# Shaping an antibody against an Olleya TerB family protein

This site posed a mixed chemical problem. Its largely helical surface set aromatic and aliphatic side chains among amides and charges of both signs, so a binder had to cover greasy patches without stranding their polar neighbours. The target was a TerB family tellurite resistance protein from Olleya, possibly a single domain of it, and the binder was an antibody Fv. All structures and changes in binding came from computation, with nothing measured.

Target sequence: MSNSTNLQQQLYQNLGKLFYAIAMSDGVVENSEIEALKKAVHNLWNNSKDAVVMVDAFHWLNDDREYTSEQCFKSFTQFKKANQDLFSEEIKKKIKDTAIAIASSFAKTNKSELLLLAKLEIELNKD

Starting design: VH: EVQLLESGGGLVQPGGSLRLSCAASGLTFSRAAMTWVRQAPGKGLEWVSGIIGVRDETYYADSVKGRFTISRDNSKNTLYLQMNSLRAEDTAVYYCAKLNPLDQYFAYWGQGTLVTVSS VL: DIQMTQSPSSLSASVGDRVTITCRSSQGISNELAWYQQKPEKAPQSLIYAADELQSGVPSRFSGSGSGTDFTLTISNLQPEDFATYYCQQFVSIPATFGGGTKVEIK

Modelled complex:
């Protein structure tokens, strides 16, 4: 849930879209992927109020269940394109570490997740 | 096909109460983010309230907070708006709408029900 | 609250014209802006989301642009069925807010 406008809150909402896209890449969101996100929020994303926005956005999309992995990834990349200054190297590292944690949390990372992780790497290296 | 059908509008005196209903079909209602948006005659659109997520988190515009209560009954696929302490400025067509939480816009709308608050 | 300011409030144009409508937000909203079309005595219909993405079934003569605080809806080759009122909208923060609307009248 967003309570005010600022680019930081929009960043975390859009990160929720990205992480949902990764979790949903094979059509099923597993509880282990949800728990991997929550753990990463606690461990890697130190501002707990802002980081909860990320988890809330993930849950809204998962509750609604009307959006494909591709739609969610596209929505994230459009935001990144419009706000490249928000994506410091530190933020990019946290994003990649969180994405990997989600993709690895339930059994072996599948082909859909590997492809999406590759697309994410490419996207984050664009300037 | 998604369909949203509002009902329960009518004429009510200031200070009165009215309950609006929105019957939904063609979507997974228990998972949908649902909202009310109103439009006073000849005026623009004003967001009123929303109920979001499986935990039924509710949100209100300041103009109605404390007077209106949004709720839903998933067994009937029905969204409600309980309106108390009605004022003349609450006169409007009330629309039920489904929020698209991915891109933050209202994807589906009902046809509306008119509420008139007049002495 | 984020205030959304549309201009003009109304306009008249001929079939075939190019029409532009602007929307300004009081705070930055990135690309998270939607446009709606409302015909008389009908509910609004989603037209554009994410500033420039056309909703399914919307003719290609409609386009959106902008980011940050300044946004534009353009109708190329205006048609008689485009007579309507257009609203912009944000929901990056509560409450969701709409622009005041632009009534497009066909000559």
């Amino acid at each position: 849930m967003s309570n005010s406008t600022n680019l930081q809150q929009q960043l975390y909402q859009n990160l929720g879209k990205l992480f949902y896209a990764i979790a949903m890449s094979d059509g099923v969101v597993e509880n282990s992927e949800i728990e991997a996100l929550k753990k990463a929020v606690h461990n890697l994303w130190n501002n707990s109020k802002d980081a909860v926005v990320m988890v809330d956005a993930f849950h809204w999309l998962n509750d609604d269940r009307e959006y494909t992995s591709e739609q969610c990834f596209k929505s994230f990349t459009q935001f990144k394109k419009a706000n490249q200054d928000l994506f410091s190297e530190e933020i990019k590292k946290k994003i990649k570490d969180t994405a990997i944690a989600i993709a690895s949390s339930f059994a072996k990372t599948n082909k859909s997740e590997l492809l999406l992780l590759a697309k994410l790497e490419i996207e984050l290296n664009k300037d | 096909e998604v369909q949203l059908l509002e009902s329960g509008g009518g004429l009510v005196q200031p200070g009165g109460s009215l309950r609006l209903s929105c019957a939904a079909s063609g979507l997974t209602f228990s998972r949908a983010a649902m909202t009310w948006v109103r439009q006073a005659p000849g005026k623009g659109l004003e967001w009123v309230s929303g109920i979001i997520g499986v935990r039924d988190e509710t949100y209100y515009a300041d103009s109605v907070k404390g007077r209106f209560t949004i709720s839903r009954d998933n067994s009937k696929n029905t969204l409600y708006l309980q309106m108390n302490s009605l004022r003349a400025e609450d006169t409007a067509v009330y629309y039920c709408a489904k929020l698209n939480p991915l891109d933050q816009y209202f994807a589906y709308w009902g046809q509306g029900t008119l509420v008139t608050v007049s002495s | 609250d984020i205030q959304m300011t549309q201009s003009p409030s109304s306009l008249s144009a001929s079939v075939g014209d190019r029409v532009t409508i602007t929307c300004r937000s009081s705070q930055g909203i990135s690309n998270e802006l939607a446009w709606y079309q409302q015909k008389p005595e009908k509910a609004p219909q989603s037209l554009i989301y994410a500033a420039d993405e056309l909703q399914s079934g919307v003719p290609s003569r409609f386009s959106g642009s902008g980011s940050g605080t300044d946004f534009t809806l353009t109708i190329s080759n205006l048609q008689p069925e485009d007579f309507a009122t257009y609203y912009c909208q944000q929901f990056v923060s509560i409450p969701a807010t709409f622009g005041g609307g632009t009534k497009v009248e066909i000559k």

Numbering runs sequentially along each chain, without a standard antibody scheme. Binder residues are marked heavy-chain or light-chain, and all others belong to the target. Each variant was made from, and compared with, the best design up to that point, called the working design.

## 1. Light-chain Glu53Arg

Under light-chain Glu53Arg, predicted affinity moved downward. The CDR-L2 glutamate had formed a salt bridge with Lys74 and both packed against and hydrogen-bonded to Gln78. Arginine hydrogen-bonded to Ser75 and Gln78, but the bridge was gone and the binder sat differently. A positive charge probably suited the neighbourhood of Lys74 poorly.

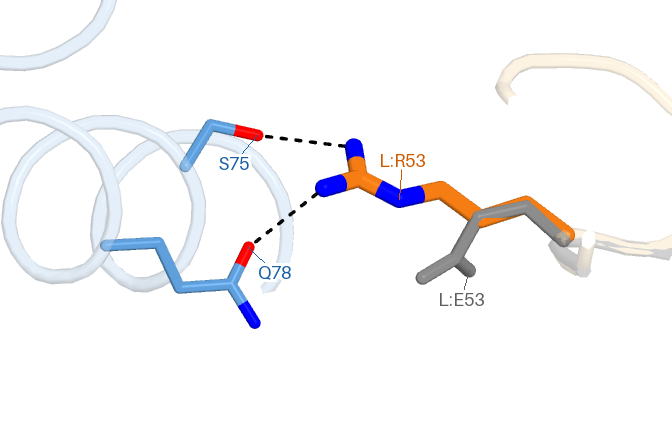
Light-chain Glu53Arg near Ser75 and Gln78, with the old binder laid onto the new pose, the old side chain gray, the new one orange and target residues blue. Each close-up shows one of several predicted models, with close polar atoms joined by dashes; the text follows the consensus of the predictions, so the two can differ.

## 2. Heavy-chain Leu102Trp

Heavy-chain Leu102Trp yielded a far looser binder in the prediction. This CDR-H3 leucine had nestled among Lys17, Leu61, Tyr67, Gln71, Cys72 and Ser75, with its backbone hydrogen-bonded to Lys17. The tryptophan variant could not be placed reliably, which suggested that the indole was too large for the pocket.

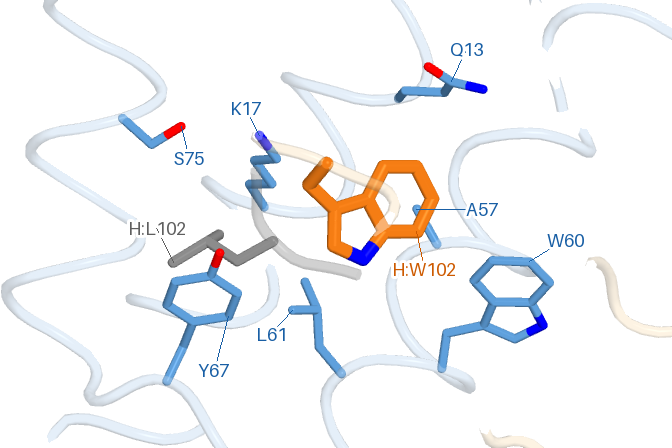
Heavy-chain Leu102Trp with target residues including Lys17, Trp60, Leu61 and Tyr67.

## 3. Heavy-chain Lys98Arg/Leu102Tyr

Heavy-chain Lys98Arg/Leu102Tyr was predicted to bind much more loosely than the working design. The CDR-H3 lysine had made a salt bridge with Asp64, and the leucine had filled its pocket. Arginine preserved the charge in a broader group, while tyrosine added a rigid ring. No trustworthy pose emerged, and this variant alone could not apportion the blame.

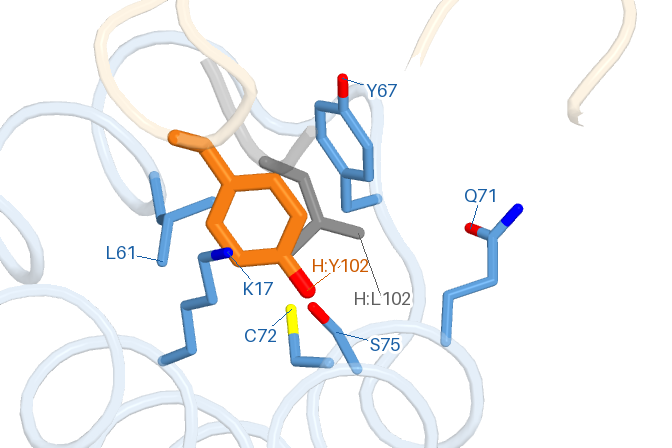
Heavy-chain Leu102Tyr with Lys17, Leu61, Tyr67, Gln71, Cys72 and Ser75.

## 4. Light-chain Ile29Thr

Light-chain Ile29Thr came out about level with the working design in predicted binding. Both residues hydrogen-bonded to Gln10 through the CDR-L1 backbone, a contact that need not depend on a greasy side chain. With no clear gain, isoleucine stayed.

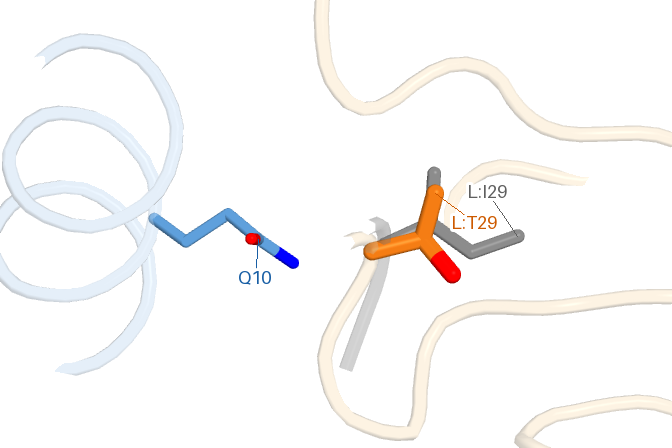
Light-chain Ile29Thr beside Gln10.

## 5. Light-chain Asn31Asp

With light-chain Asn31Asp, the binder's modelled hold loosened. The CDR-L1 asparagine had only brushed Gln78 and Phe79, and aspartate brushed Gln78 alone. Such faint contacts explained little, though an unpaired charge at the interface may have been costly to strip of water.

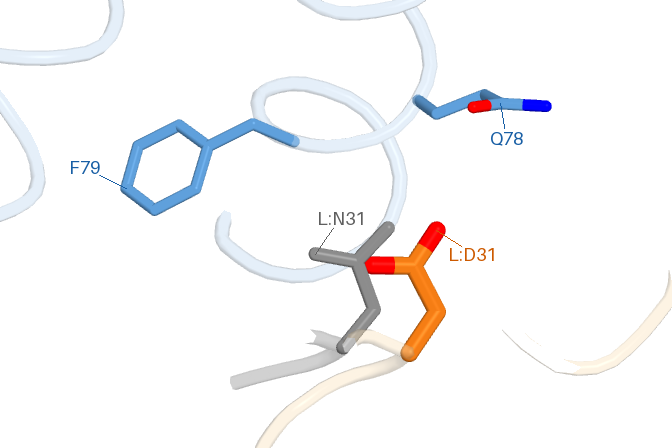
Light-chain Asn31Asp near Gln78 and Phe79.

## 6. Heavy-chain Lys98Gln

Far weaker binding was computed for heavy-chain Lys98Gln. Neutral glutamine could not reproduce the lysine's salt bridge to Asp64, and the complex no longer had a dependable pose. That charge pair was probably one of the anchors of the interface.

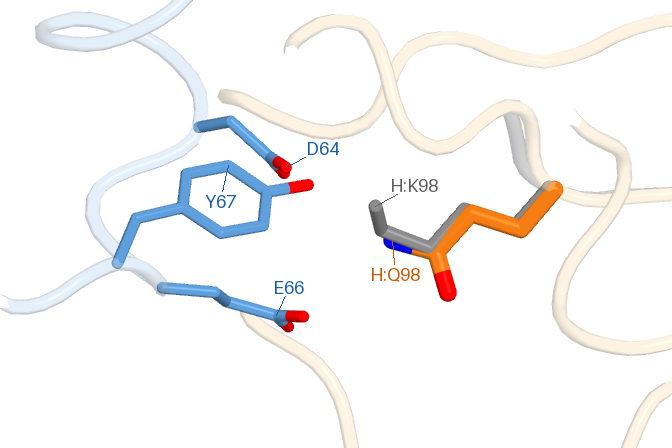
Heavy-chain Lys98Gln near Asp64, Glu66 and Tyr67, with the variant laid onto the earlier design's pose.

## 7. Heavy-chain Leu102Tyr

Under heavy-chain Leu102Tyr alone, predicted affinity fell steeply. The leucine's snug packing again gave way to an uncertain placement, consistent with a pocket too tight for large aromatic rings. This change was therefore enough to account for variant 3, leaving the effect of heavy-chain Lys98Arg unknown.

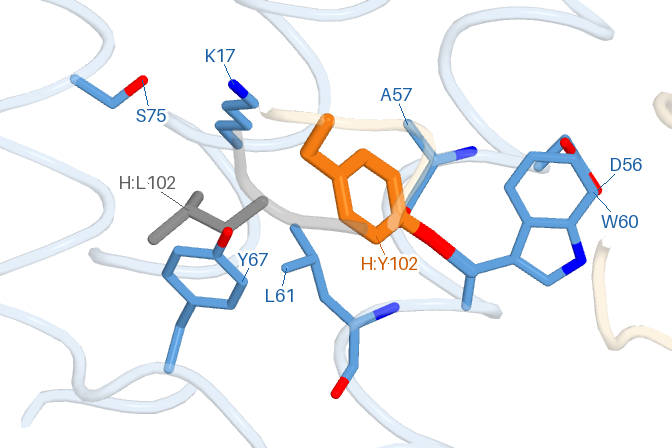
Heavy-chain Leu102Tyr with target residues including Lys17, Trp60, Leu61 and Tyr67.

## 8. Heavy-chain Asp103Tyr/light-chain Gly28Val

Heavy-chain Asp103Tyr/light-chain Gly28Val yielded a tighter predicted binder and became the working design. In CDR-H3, the aspartate's hydrogen bond to Ser75 gave way to tyrosine packing against that residue. In CDR-L1, glycine had scarcely reached Thr5 and Gln10, whereas valine packed against Asn3 and Leu7 and made backbone hydrogen bonds to Asn6 and Gln10.

Elsewhere, the backbone of light-chain Val92 gained a hydrogen bond to Gln13, and light-chain Glu32 lost one to Asn14. Both new side chains offered more nonpolar surface, a plausible benefit, but neither could be credited separately.

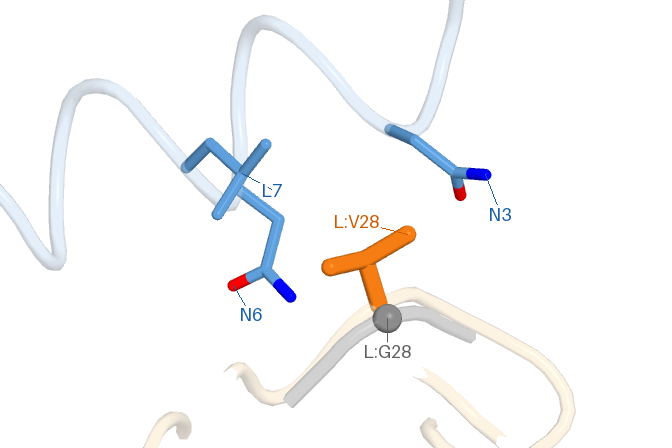
Light-chain Gly28Val with Asn3, Asn6 and Leu7.

## 9. Light-chain Gln27Ser/Ser30Arg

Light-chain Gln27Ser/Ser30Arg was predicted to bind more loosely than the new working design. The glutamine had grazed Asn3 and Asn6, and its replacement made no lasting contact. Light-chain Ser30 had packed against Phe79 and hydrogen-bonded to Asn83, while arginine merely skimmed Gln10 in an altered pose. Losing the serine's contacts seemed the likelier cause, although the changes were not separated.

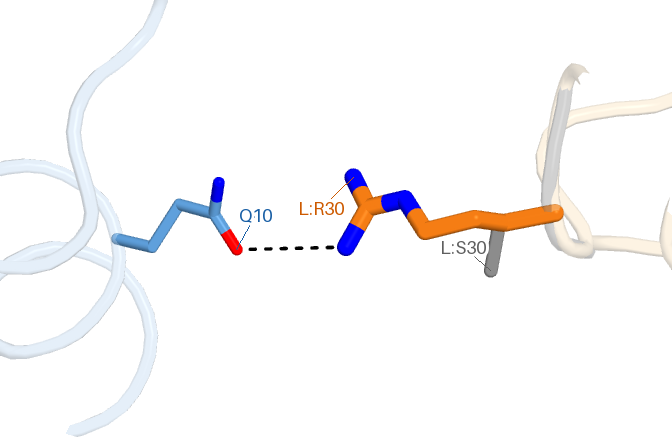
Light-chain Ser30Arg near Gln10, with the old binder laid onto the new pose.

## 10. Heavy-chain Leu102Ala

Heavy-chain Leu102Ala fell behind the working design in predicted binding. Alanine kept the backbone hydrogen bond to Lys17, but of the leucine's packing partners only Leu61 remained, and the pose shifted. A methyl group apparently left too much of the pocket empty.

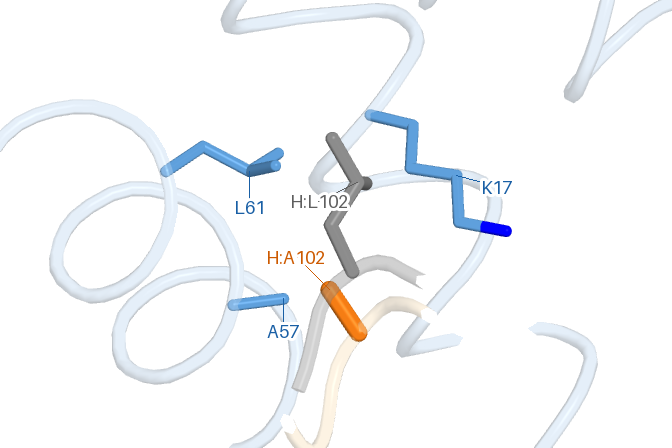
Heavy-chain Leu102Ala with Lys17, Ala57 and Leu61, the old binder laid onto the new pose.

## 11. Heavy-chain Leu102Gly

With heavy-chain Leu102Gly, the modelled hold became far looser. The backbone bond to Lys17 survived in a changed pose, but all the leucine's packing vanished, and glycine may also have made the loop floppier. Together, the variants here suggested a pocket that needed filling but had little room to spare.

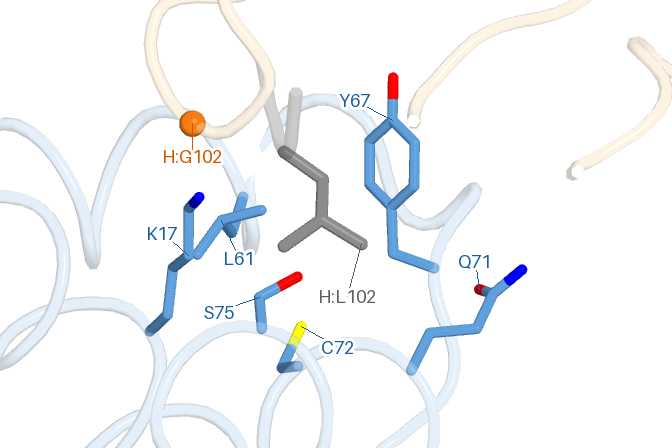
Heavy-chain Leu102Gly with Lys17, Leu61, Tyr67, Gln71, Cys72 and Ser75.

## 12. Heavy-chain Gln104Leu

Tighter binding was computed for heavy-chain Gln104Leu, which was carried forward. The CDR-H3 glutamine had lightly touched Trp60, and leucine made similarly faint contact with Trp60 and Gln13. In the light chain, Ser30 gained a hydrogen bond to Gln10 and Glu32 regained its bond to Asn14. Meanwhile, light-chain Val28 stopped packing against Asn3, and light-chain Glu32 lost a salt bridge to Lys17. This mixed exchange did not clearly explain the gain.

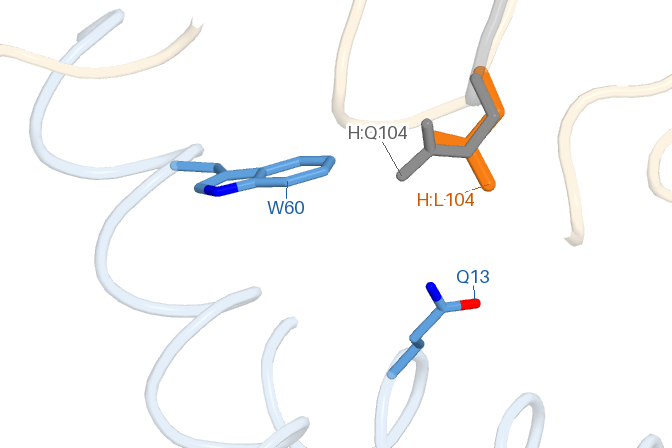
Heavy-chain Gln104Leu near Gln13 and Trp60.

## 13. Heavy-chain Val54Tyr/Tyr103Ser

Under heavy-chain Val54Tyr/Tyr103Ser, predicted affinity dropped sharply. The CDR-H2 valine had packed against Asp63 and hydrogen-bonded to it through the backbone. Tyrosine packed against His59 and Asp63 but lacked that bond. At heavy-chain position 103, serine gave up the ring's packing on Ser75 and found no stable partner.

Heavy-chain Arg31 also stopped packing against Asp64. New packing of heavy-chain Ala33 on Trp60 and a restored bridge from light-chain Glu32 to Lys17 apparently did not compensate. Either change, or both, could have been responsible.

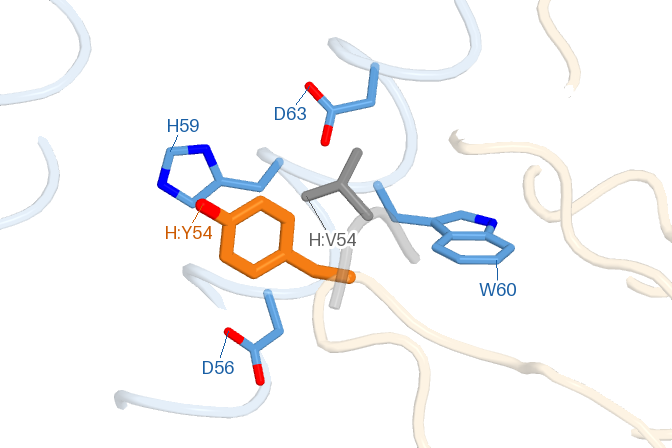
Heavy-chain Val54Tyr with Asp56, His59, Trp60 and Asp63, the old binder laid onto the new pose.

## 14. Heavy-chain Pro101Val

Heavy-chain Pro101Val yielded a tighter binder in the prediction and joined the working design. Valine retained the CDR-H3 proline's packing against Trp60, Leu61, Asp64 and Tyr67, and added a backbone hydrogen bond to Tyr67. Proline has no backbone NH and restricts a loop's shape, so replacing it probably allowed that bond while preserving a compact nonpolar side chain.

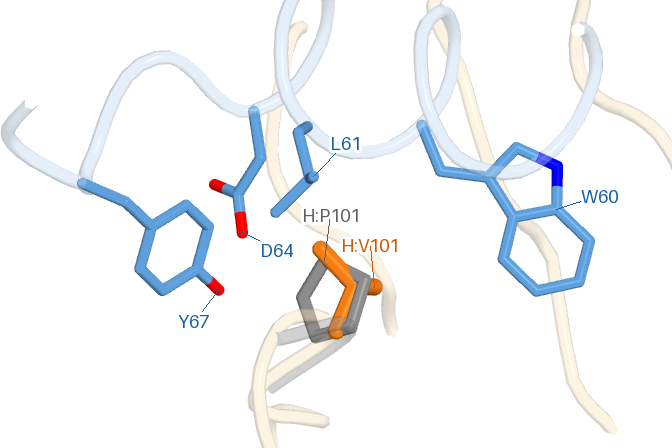
Heavy-chain Pro101Val with Trp60, Leu61, Asp64 and Tyr67.

## 15. Light-chain Ile29Gly

Light-chain Ile29Gly was predicted to bind more loosely than the working design. Isoleucine by now only grazed Gln10, and glycine grazed Leu7 and Gln10, but their light-chain neighbours rearranged. There, Val28 lost its backbone bond to Gln10 and gained packing on Leu7, Ser30 lost its bond to Asn83 and gained a backbone bond to Gln10, and Glu32 traded its Asn14 bond for the Lys17 bridge. Since threonine had been tolerated earlier, a branched side chain may have served mainly to brace CDR-L1.

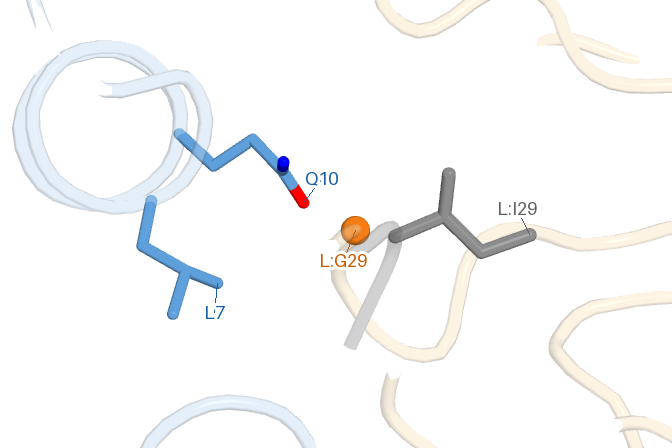
Light-chain Ile29Gly near Leu7 and Gln10.

## 16. Light-chain Ser30Tyr

Light-chain Ser30Tyr came out behind the working design in predicted binding. Serine had hydrogen-bonded to Gln10 and Asn83 while resting against Phe79. Tyrosine packed against all of these and Leu7, but made neither bond. Heavy-chain Tyr103 also lost a hydrogen bond to Gln78, while light-chain Glu32 regained the Lys17 bridge. Broader packing seemingly could not replace a small, well-placed hydroxyl.

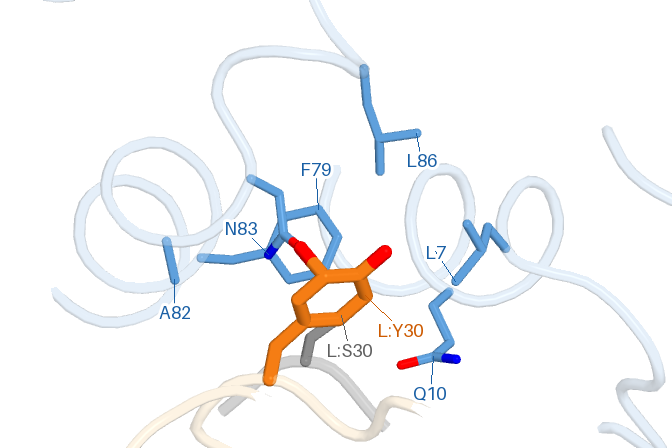
Light-chain Ser30Tyr with Leu7, Gln10, Phe79, Ala82, Asn83 and Leu86.

## The resulting design

The best design overall was variant 14, carrying heavy-chain Pro101Val/Asp103Tyr/Gln104Leu and light-chain Gly28Val. It was predicted to bind far better than the starting design, with a confidently modelled interface.

Final design: VH: EVQLLESGGGLVQPGGSLRLSCAASGLTFSRAAMTWVRQAPGKGLEWVSGIIGVRDETYYADSVKGRFTISRDNSKNTLYLQMNSLRAEDTAVYYCAKLNVLYLYFAYWGQGTLVTVSS VL: DIQMTQSPSSLSASVGDRVTITCRSSQVISNELAWYQQKPEKAPQSLIYAADELQSGVPSRFSGSGSGTDFTLTISNLQPEDFATYYCQQFVSIPATFGGGTKVEIK

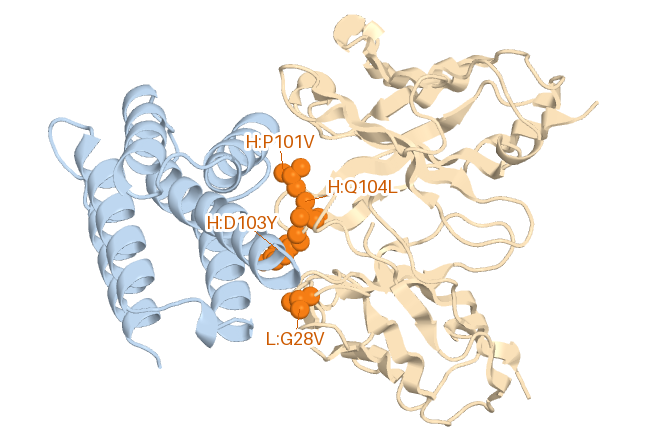
The whole final complex, with the target pale blue, the binder pale orange and side chains that differ from the start as orange spheres.

## What this target wants from a binder

The predictions favored an interface centred on heavy-chain CDR-H3. That loop did best with Lys98 pairing with the target's Asp64, a medium aliphatic Leu102 filling the pocket by the target's Leu61 and Tyr67, and Val101 combining packing with a backbone hydrogen bond. Heavy-chain Leu104 helped for unclear reasons. Heavy-chain Tyr103 and light-chain Val28 were favored as a pair.

In the light chain, the predictions favored acidic Glu53 opposite the target's Lys74, small polar Ser30 between the target's Gln10 and Asn83, a branched residue at position 29 and neutral Asn31.

They disfavored large aromatic or tiny residues at heavy-chain position 102, and losing the charge at heavy-chain position 98. In the light chain, they disfavored charge reversal at 53, glycine at 29, bulk at 30 and aspartate at 31.